Designing a minibinder against a DUF982 protein

The site on this DUF982 domain-containing protein from Paracoccus litorisediminis poses a problem of mixed chemistry. Alanines, a valine and a loop bearing methionine, leucine and proline offer nonpolar surface, while glutamates, an arginine and a lysine add charge. A binder has to cover the former without depriving the latter of water or partners. Every structure and effect on binding described here is a computational prediction, not an experimental measurement.

Target sequence: MIEISWGKPLTLVVTESGDTQKISTIEQAKYWLRKRWPVVDDARQRALAAVESAMECMLPVQVARKAFENAAQSAGFRTADLA

Starting minibinder, 94 residues: SGDDAEEVLRLIDELYRIVQEEEIDLDEVKRVIIEIKERAKNLSVRQLMRVIKKVADVMQEFVEEEDFDDEAAEAFMYLFALLYYAYKKKKRRQ

Predicted structure:
């Protein structure tokens, strides 16, 4: 199965020691939102709607990427561009 | 109903105009979103797909113009999630 790339990966800093995780696809984002998310807030729910709807081709992947980025900021993750 | 679907499409256009004004009237944003929410209860799955696509098109415009993080983008992101979950709930019943 081909995962849906959303362009430039988002890099999350996932530990206080600075470990990182690259999120490159909608499916990876959905996994993190469902299984590895540290909070339950409105931004998480909106990001889930965005990534799930993008998998159904109802929302552009770039919009889902932005919704995920916003949810990550709300959850306290730092994000970074890849160099 | 078909009248409700057409009115939701008009309300989405109205919301777009409200959030593009120099001074955003937040009471009008709330009024429009509430009206959309109430009318959305009367929409079929197919009608919800239509109105969701319109909201998604606006959100794509915001991302292309890098406006996604402002109050306009937040209002539309909230509206999208509201309509998408209404769609999922009705689709489950079909």
């Amino acid at each position: 199965m081909i995962e849906i790339s959303w362009g430039k990966p988002l890099t999350l800093v996932v530990t206080e020691s600075g470990d990182t995780q690259k999120i490159s696809t909608i499916e990876q984002a959905k996994y993190w939102l469902r299984k590895r998310w540290p909070v339950v807030d409105d931004a998480r729910q909106r990001a889930l709607a965005a990534v799930e709807s993008a998998m159904e081709c109802m929302l552009p992947v770039q919009v889902a990427r932005k919704a995920f980025e916003n949810a990550a900021q709300s959850a306290g993750f730092r994000t970074a561009d890849l160099a | 109903s078909g009248d409700d679907a057409e009115e939701v499409l008009r309300l989405i256009d109205e919301l777009y105009r409200i959030v593009q004004e120099e001074e955003i009237d937040l009471d009008e944003v709330k009024r429009v979103i509430i009206e959309i929410k109430e009318r959305a209860k009367n929409l079929s799955v197919r009608q919800l797909m239509r109105v969701i696509k319109k909201v998604a098109d606006v959100m794509q415009e915001f991302v292309e113009e890098e406006d996604f993080d402002d109050e306009a983008a937040e209002a539309f992101m909230y509206l999208f999630a509201l309509l998408y979950y209404a769609y999922k709930k009705k689709k489950r019943r079909q």

Each candidate mutates the parent sequence, the best design so far. Target residues are labelled as such, and all others belong to the binder, which initially meets the target through helices 3 and 4 and their connecting loop.

Candidate 1 carries F68M, D69Y, Y84F and Y87Q, and ranks far worse. In the parent, loop residue F68 lies against target K66, while on helix 4, Y84 hydrogen-bonds to target E56 and Y87 covers target M58. The mutant has no reliably modelled complex, so the loss cannot be traced to one change.

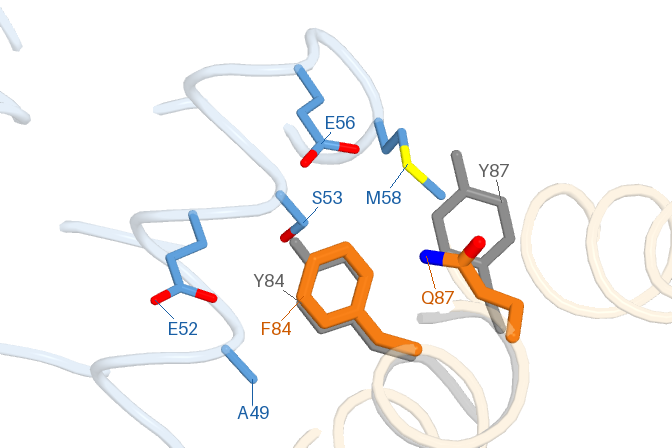
Y84F and Y87Q near target E56 and M58, with old side chains gray, new ones orange and target residues blue. These views use one predicted model apiece and draw its polar contacts as dashes; a bond that most other predictions lack is treated as absent in the text.

Candidate 2 combines M49R, F80L and Y84M, and predicted binding is essentially unchanged. On helix 3, R49 gains a salt bridge to target E56. On helix 4, L80 trades target S53 for A50, and M84 reaches target M58 but gives up the tyrosine's hydrogen bond. Gains and losses may cancel, and the parent stays.

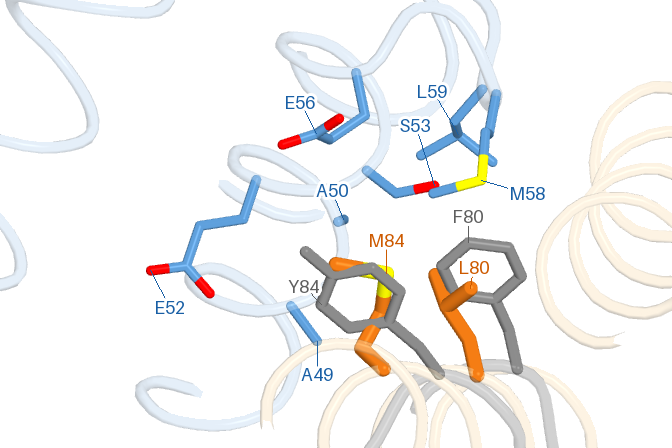
Y84M and F80L beside target A50, S53, E56 and M58.

With M77R, Y84T and K88Y, candidate 3 is strongly disfavored by the calculation. These helix 4 mutations replace a methionine resting on target A67 and both polar partners of target E56. Losing those interactions is a plausible cause, though no dependable structure shows what the new residues do.

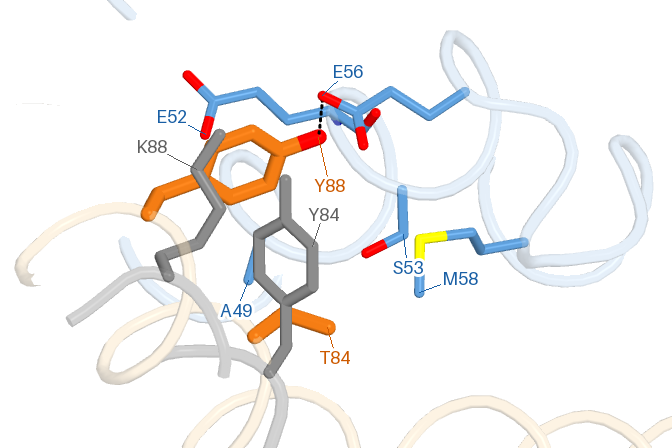
Y84T and K88Y near target E52, S53 and E56.

Candidate 4 introduces A56G, A73F, F80L and Y84M, and ranks better, becoming the parent sequence. F73 on helix 4 reaches target K66, where alanine had no stable contact, while G56 on helix 3 only grazes the target. L80 and M84 sit as in candidate 2. Elsewhere, E74 gains a salt bridge to target R46, and Y87 a hydrogen bond to target E56. Since candidate 2 was neutral, A73F or A56G probably contributes, but neither is tested alone.

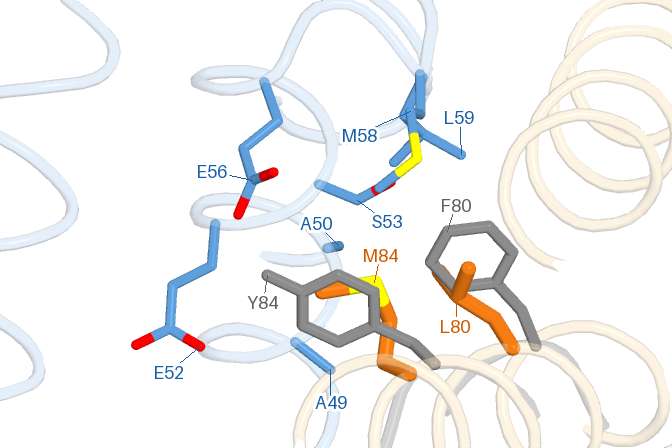
Y84M and F80L among target A49, A50, M58 and L59.

D57E, D67N and Y78D leave candidate 5 ranked about level with the parent, and are not kept. Positions 57 and 67 make no lasting target contact. On helix 4, D78 replaces tyrosine's packing against target R46 with a salt bridge, perhaps an even trade because pairing charges costs them some hydration.

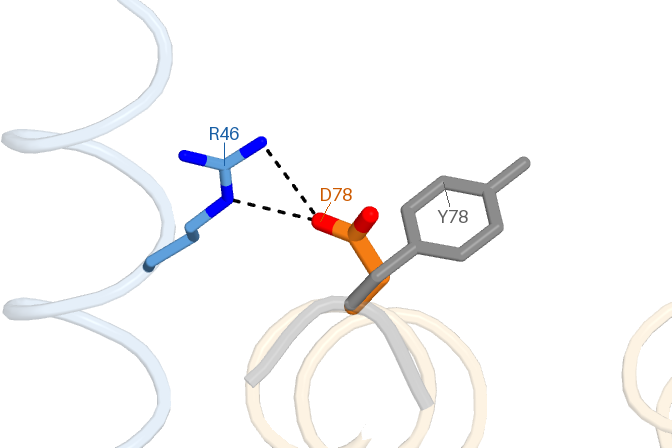
Y78D beside target R46.

Candidate 6, with F62L, E66P and D70N, is expected to enhance affinity, and all three mutations carry forward. The binder's N70, early in helix 4, now hydrogen-bonds to the target's N70; amides pair readily because each can donate and accept. L62 in helix 3 and P66 in the loop have no steady target partner, though they could help by shaping the binder.

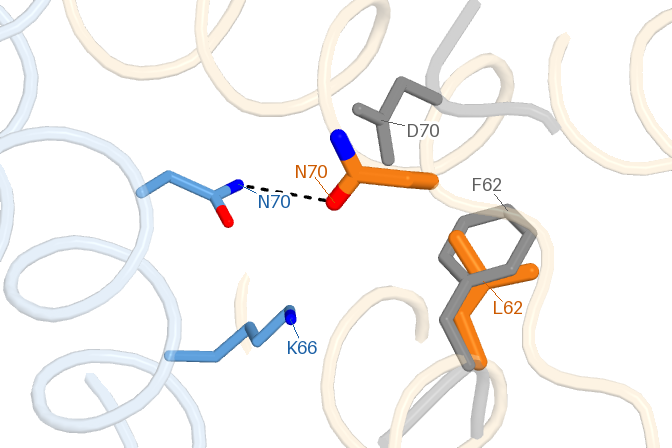
D70N and F62L with target K66 and N70.

Candidate 7 makes L80F, M84T, K88N and K91Y, and predicted binding is sharply reduced. F80 regains its original contacts, but the short T84 loses methionine's hold on target A49, E52, S53 and M58. The salt bridges from K88 to target E52 and from K91 to target E56 also vanish. This end of helix 4 appears to lose both packing and charge complementarity.

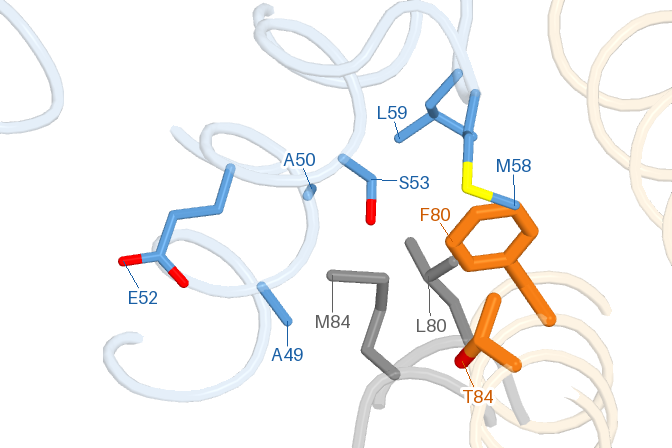
L80F and M84T facing target A49, S53, M58 and L59.

Candidate 8 carries E64F, F68L, E74R and Y87R, and the calculation heavily disfavors it. In the parent, E74 pairs with target R46, so arginine there could be repelled. The rings at 68 and 87, which meet target K66 and M58, are also removed. These explanations remain tentative, as the mutant cannot be placed on the target with confidence.

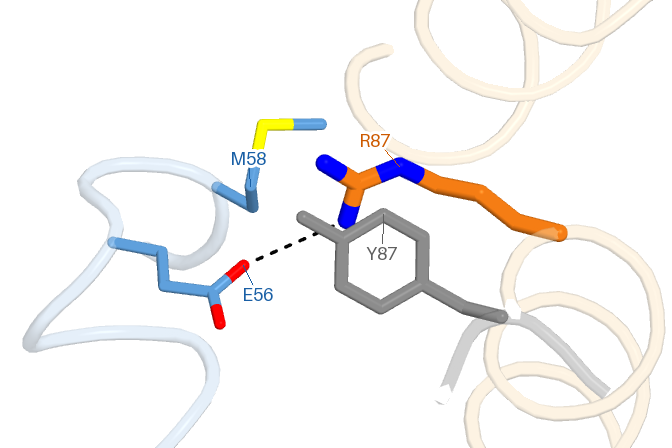
Y87R near target E56 and M58.

For K37E, M49R and M77A, in candidate 9, predicted binding is improved, and this becomes the parent. R49 keeps contact with target M58 while adding a salt bridge to target E56 and a hydrogen bond to its backbone. A77 still touches target R46 but releases target A67, which F73 now reaches, possibly because alanine leaves room. E37, on helix 2, makes no stable contact. The credit cannot be divided among the three.

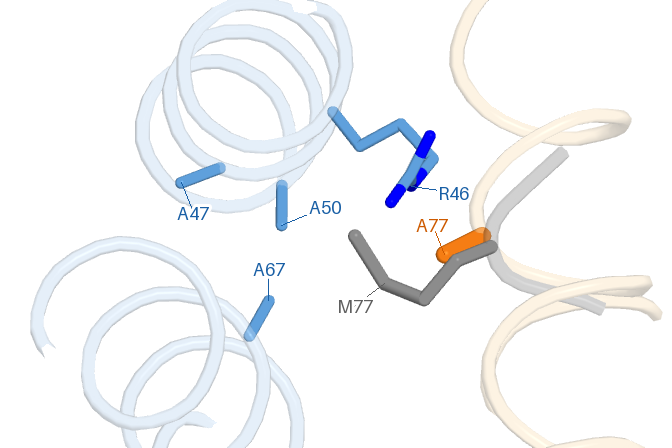
M77A beside target R46, A50 and A67.

Candidate 10 brings F68Q, A77R and M84W, and ranks much worse. Q68 lets go of target K66, and R77 puts a positive charge close to target R46. W84 keeps methionine's partners and adds a hydrogen bond to target E52, so the contacts cast more suspicion on the other two mutations.

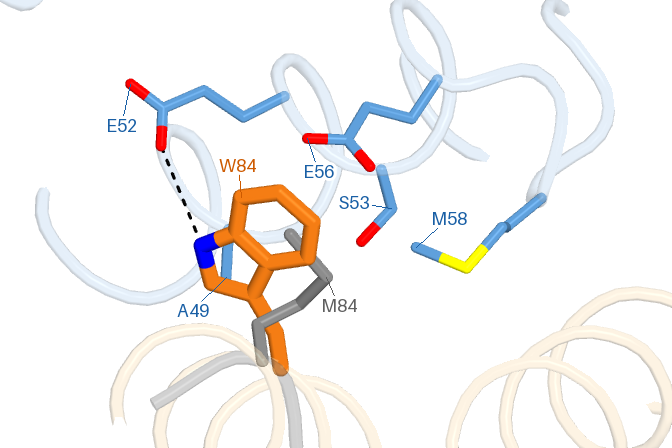
M84W among target A49, E52, S53, E56 and M58.

R49D, L80W and Y87W, in candidate 11, are expected to reduce affinity greatly. D49 loses arginine's bonds to target E56 and carries the same charge as that glutamate. W87 stays on target M58 but also abandons target E56. W80 spreads across more target surface, which apparently does not compensate.

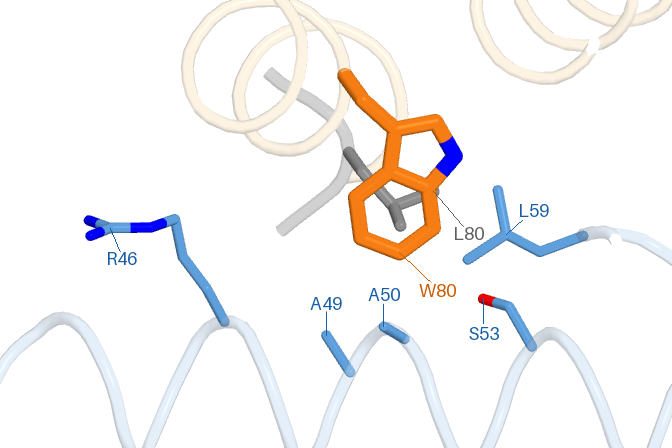
L80W near target A49, A50, S53 and L59.

Candidate 12 contains L80Y, M84V and Y87F, and is strongly disfavored. Y80 gains a hydrogen bond to target S53, but V84 hardly reaches the surface and F87 has no stable contact. Even the unmutated R49 loses target E56 and M58, suggesting that this whole side of the interface loosens.

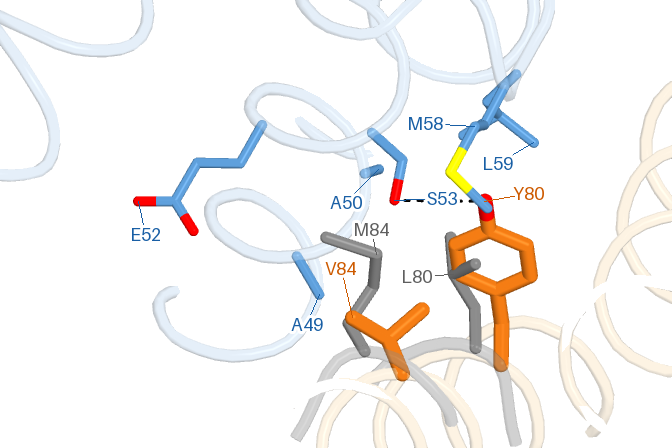
L80Y and M84V with target A50, S53, M58 and L59.

With G56S, F68Y, E74K and L80M, candidate 13 falls far below the parent in predicted binding. S56 gains a hydrogen bond to the backbone of target M58, and Y68 remains against target K66. The likelier costs are K74, which turns attraction to target R46 into repulsion and loses target N70, and M80, which only brushes the surface.

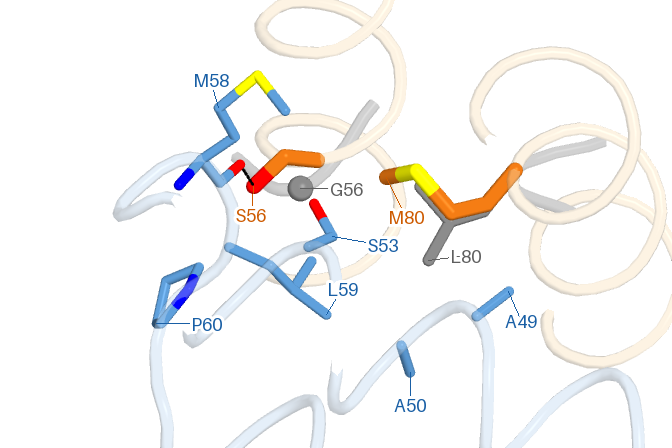
L80M and G56S near target S53, M58, L59 and P60.

Candidate 14 has I34E, Y78S, M84L and R93A, and ranks about the same, so the parent is retained. Positions 34 and 93 lack steady target contacts, and position 78 only skims target R46. L84 keeps just target A49 of methionine's partners, so the contacts do not explain why so little changes.

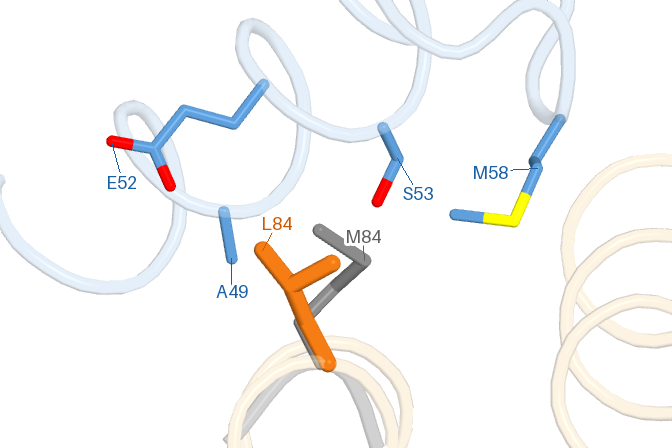
M84L beside target A49, E52, S53 and M58.

I52V, A77G, A81V and Y87F, in candidate 15, are neither favored nor disfavored, and are not adopted. V52 on helix 3 still meets target M58. G77 nearly loses target R46, while V81 extends to target Q45 and A49. Unlike in candidate 12, F87 stays against target E56 and M58, suggesting that the tyrosine hydroxyl is dispensable here.

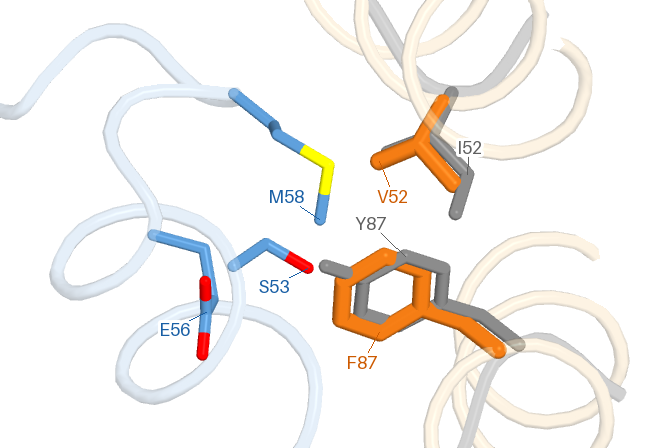
Y87F and I52V with target S53, E56 and M58.

Candidate 16 carries R49K, E61R and Y78S, with no appreciable change in expected affinity, and the parent stands. K49 lies on target M58 without arginine's bonds to target E56, and positions 61 and 78 have little or no contact. Those bonds may therefore matter less than the structure suggests.

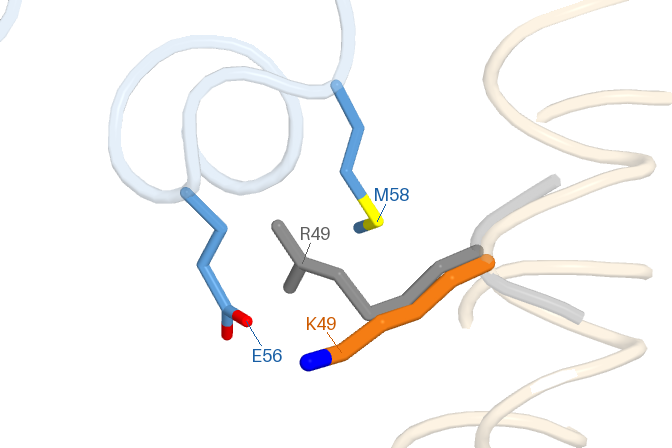
R49K near target E56 and M58.

The best design overall is candidate 9, which ranks far better than the start and has a confidently predicted interface. It carries K37E, M49R, A56G, F62L, E66P, D70N, A73F, M77A, F80L and Y84M.

Final sequence: SGDDAEEVLRLIDELYRIVQEEEIDLDEVKRVIIEIEERAKNLSVRQLRRVIKKVGDVMQELVEEPDFDNEAFEAFAYLLALLMYAYKKKKRRQ

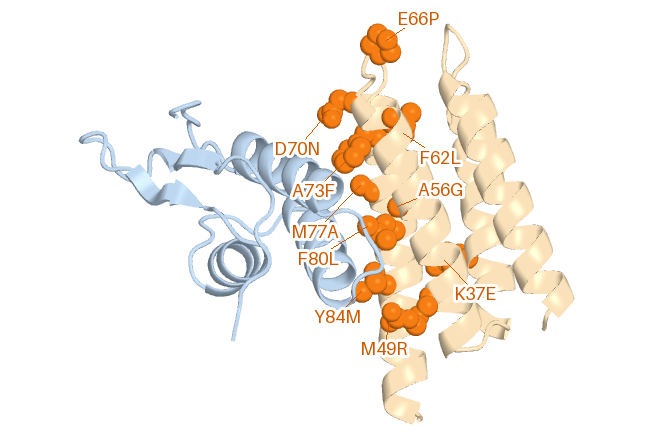
The final complex, with the target pale blue, the binder pale orange and side chains that differ from the start as orange spheres.

The predictions favor a nonpolar center on helix 4, although grouped mutations make every single-position preference an inference. L80 covers target A50 and L59, and M84 spans target A49 to M58, with leucine tolerated in its place. Tyrosine at 87, or in one setting phenylalanine, joins I52 and a long side chain at 49 around target M58. F68 and F73 lie against target K66, and a small residue suffices at 77.

Around this center, the predictions favor complementary polar groups: E74 for target R46, N70 for target N70, K88 for target E52, and R49 and K91 for target E56, with lysine tolerated at 49. They argue against positive charge at 74 or 77, negative charge at 49, threonine or valine at 84, and replacing F68 or L80, all of which appear only in strongly disfavored candidates.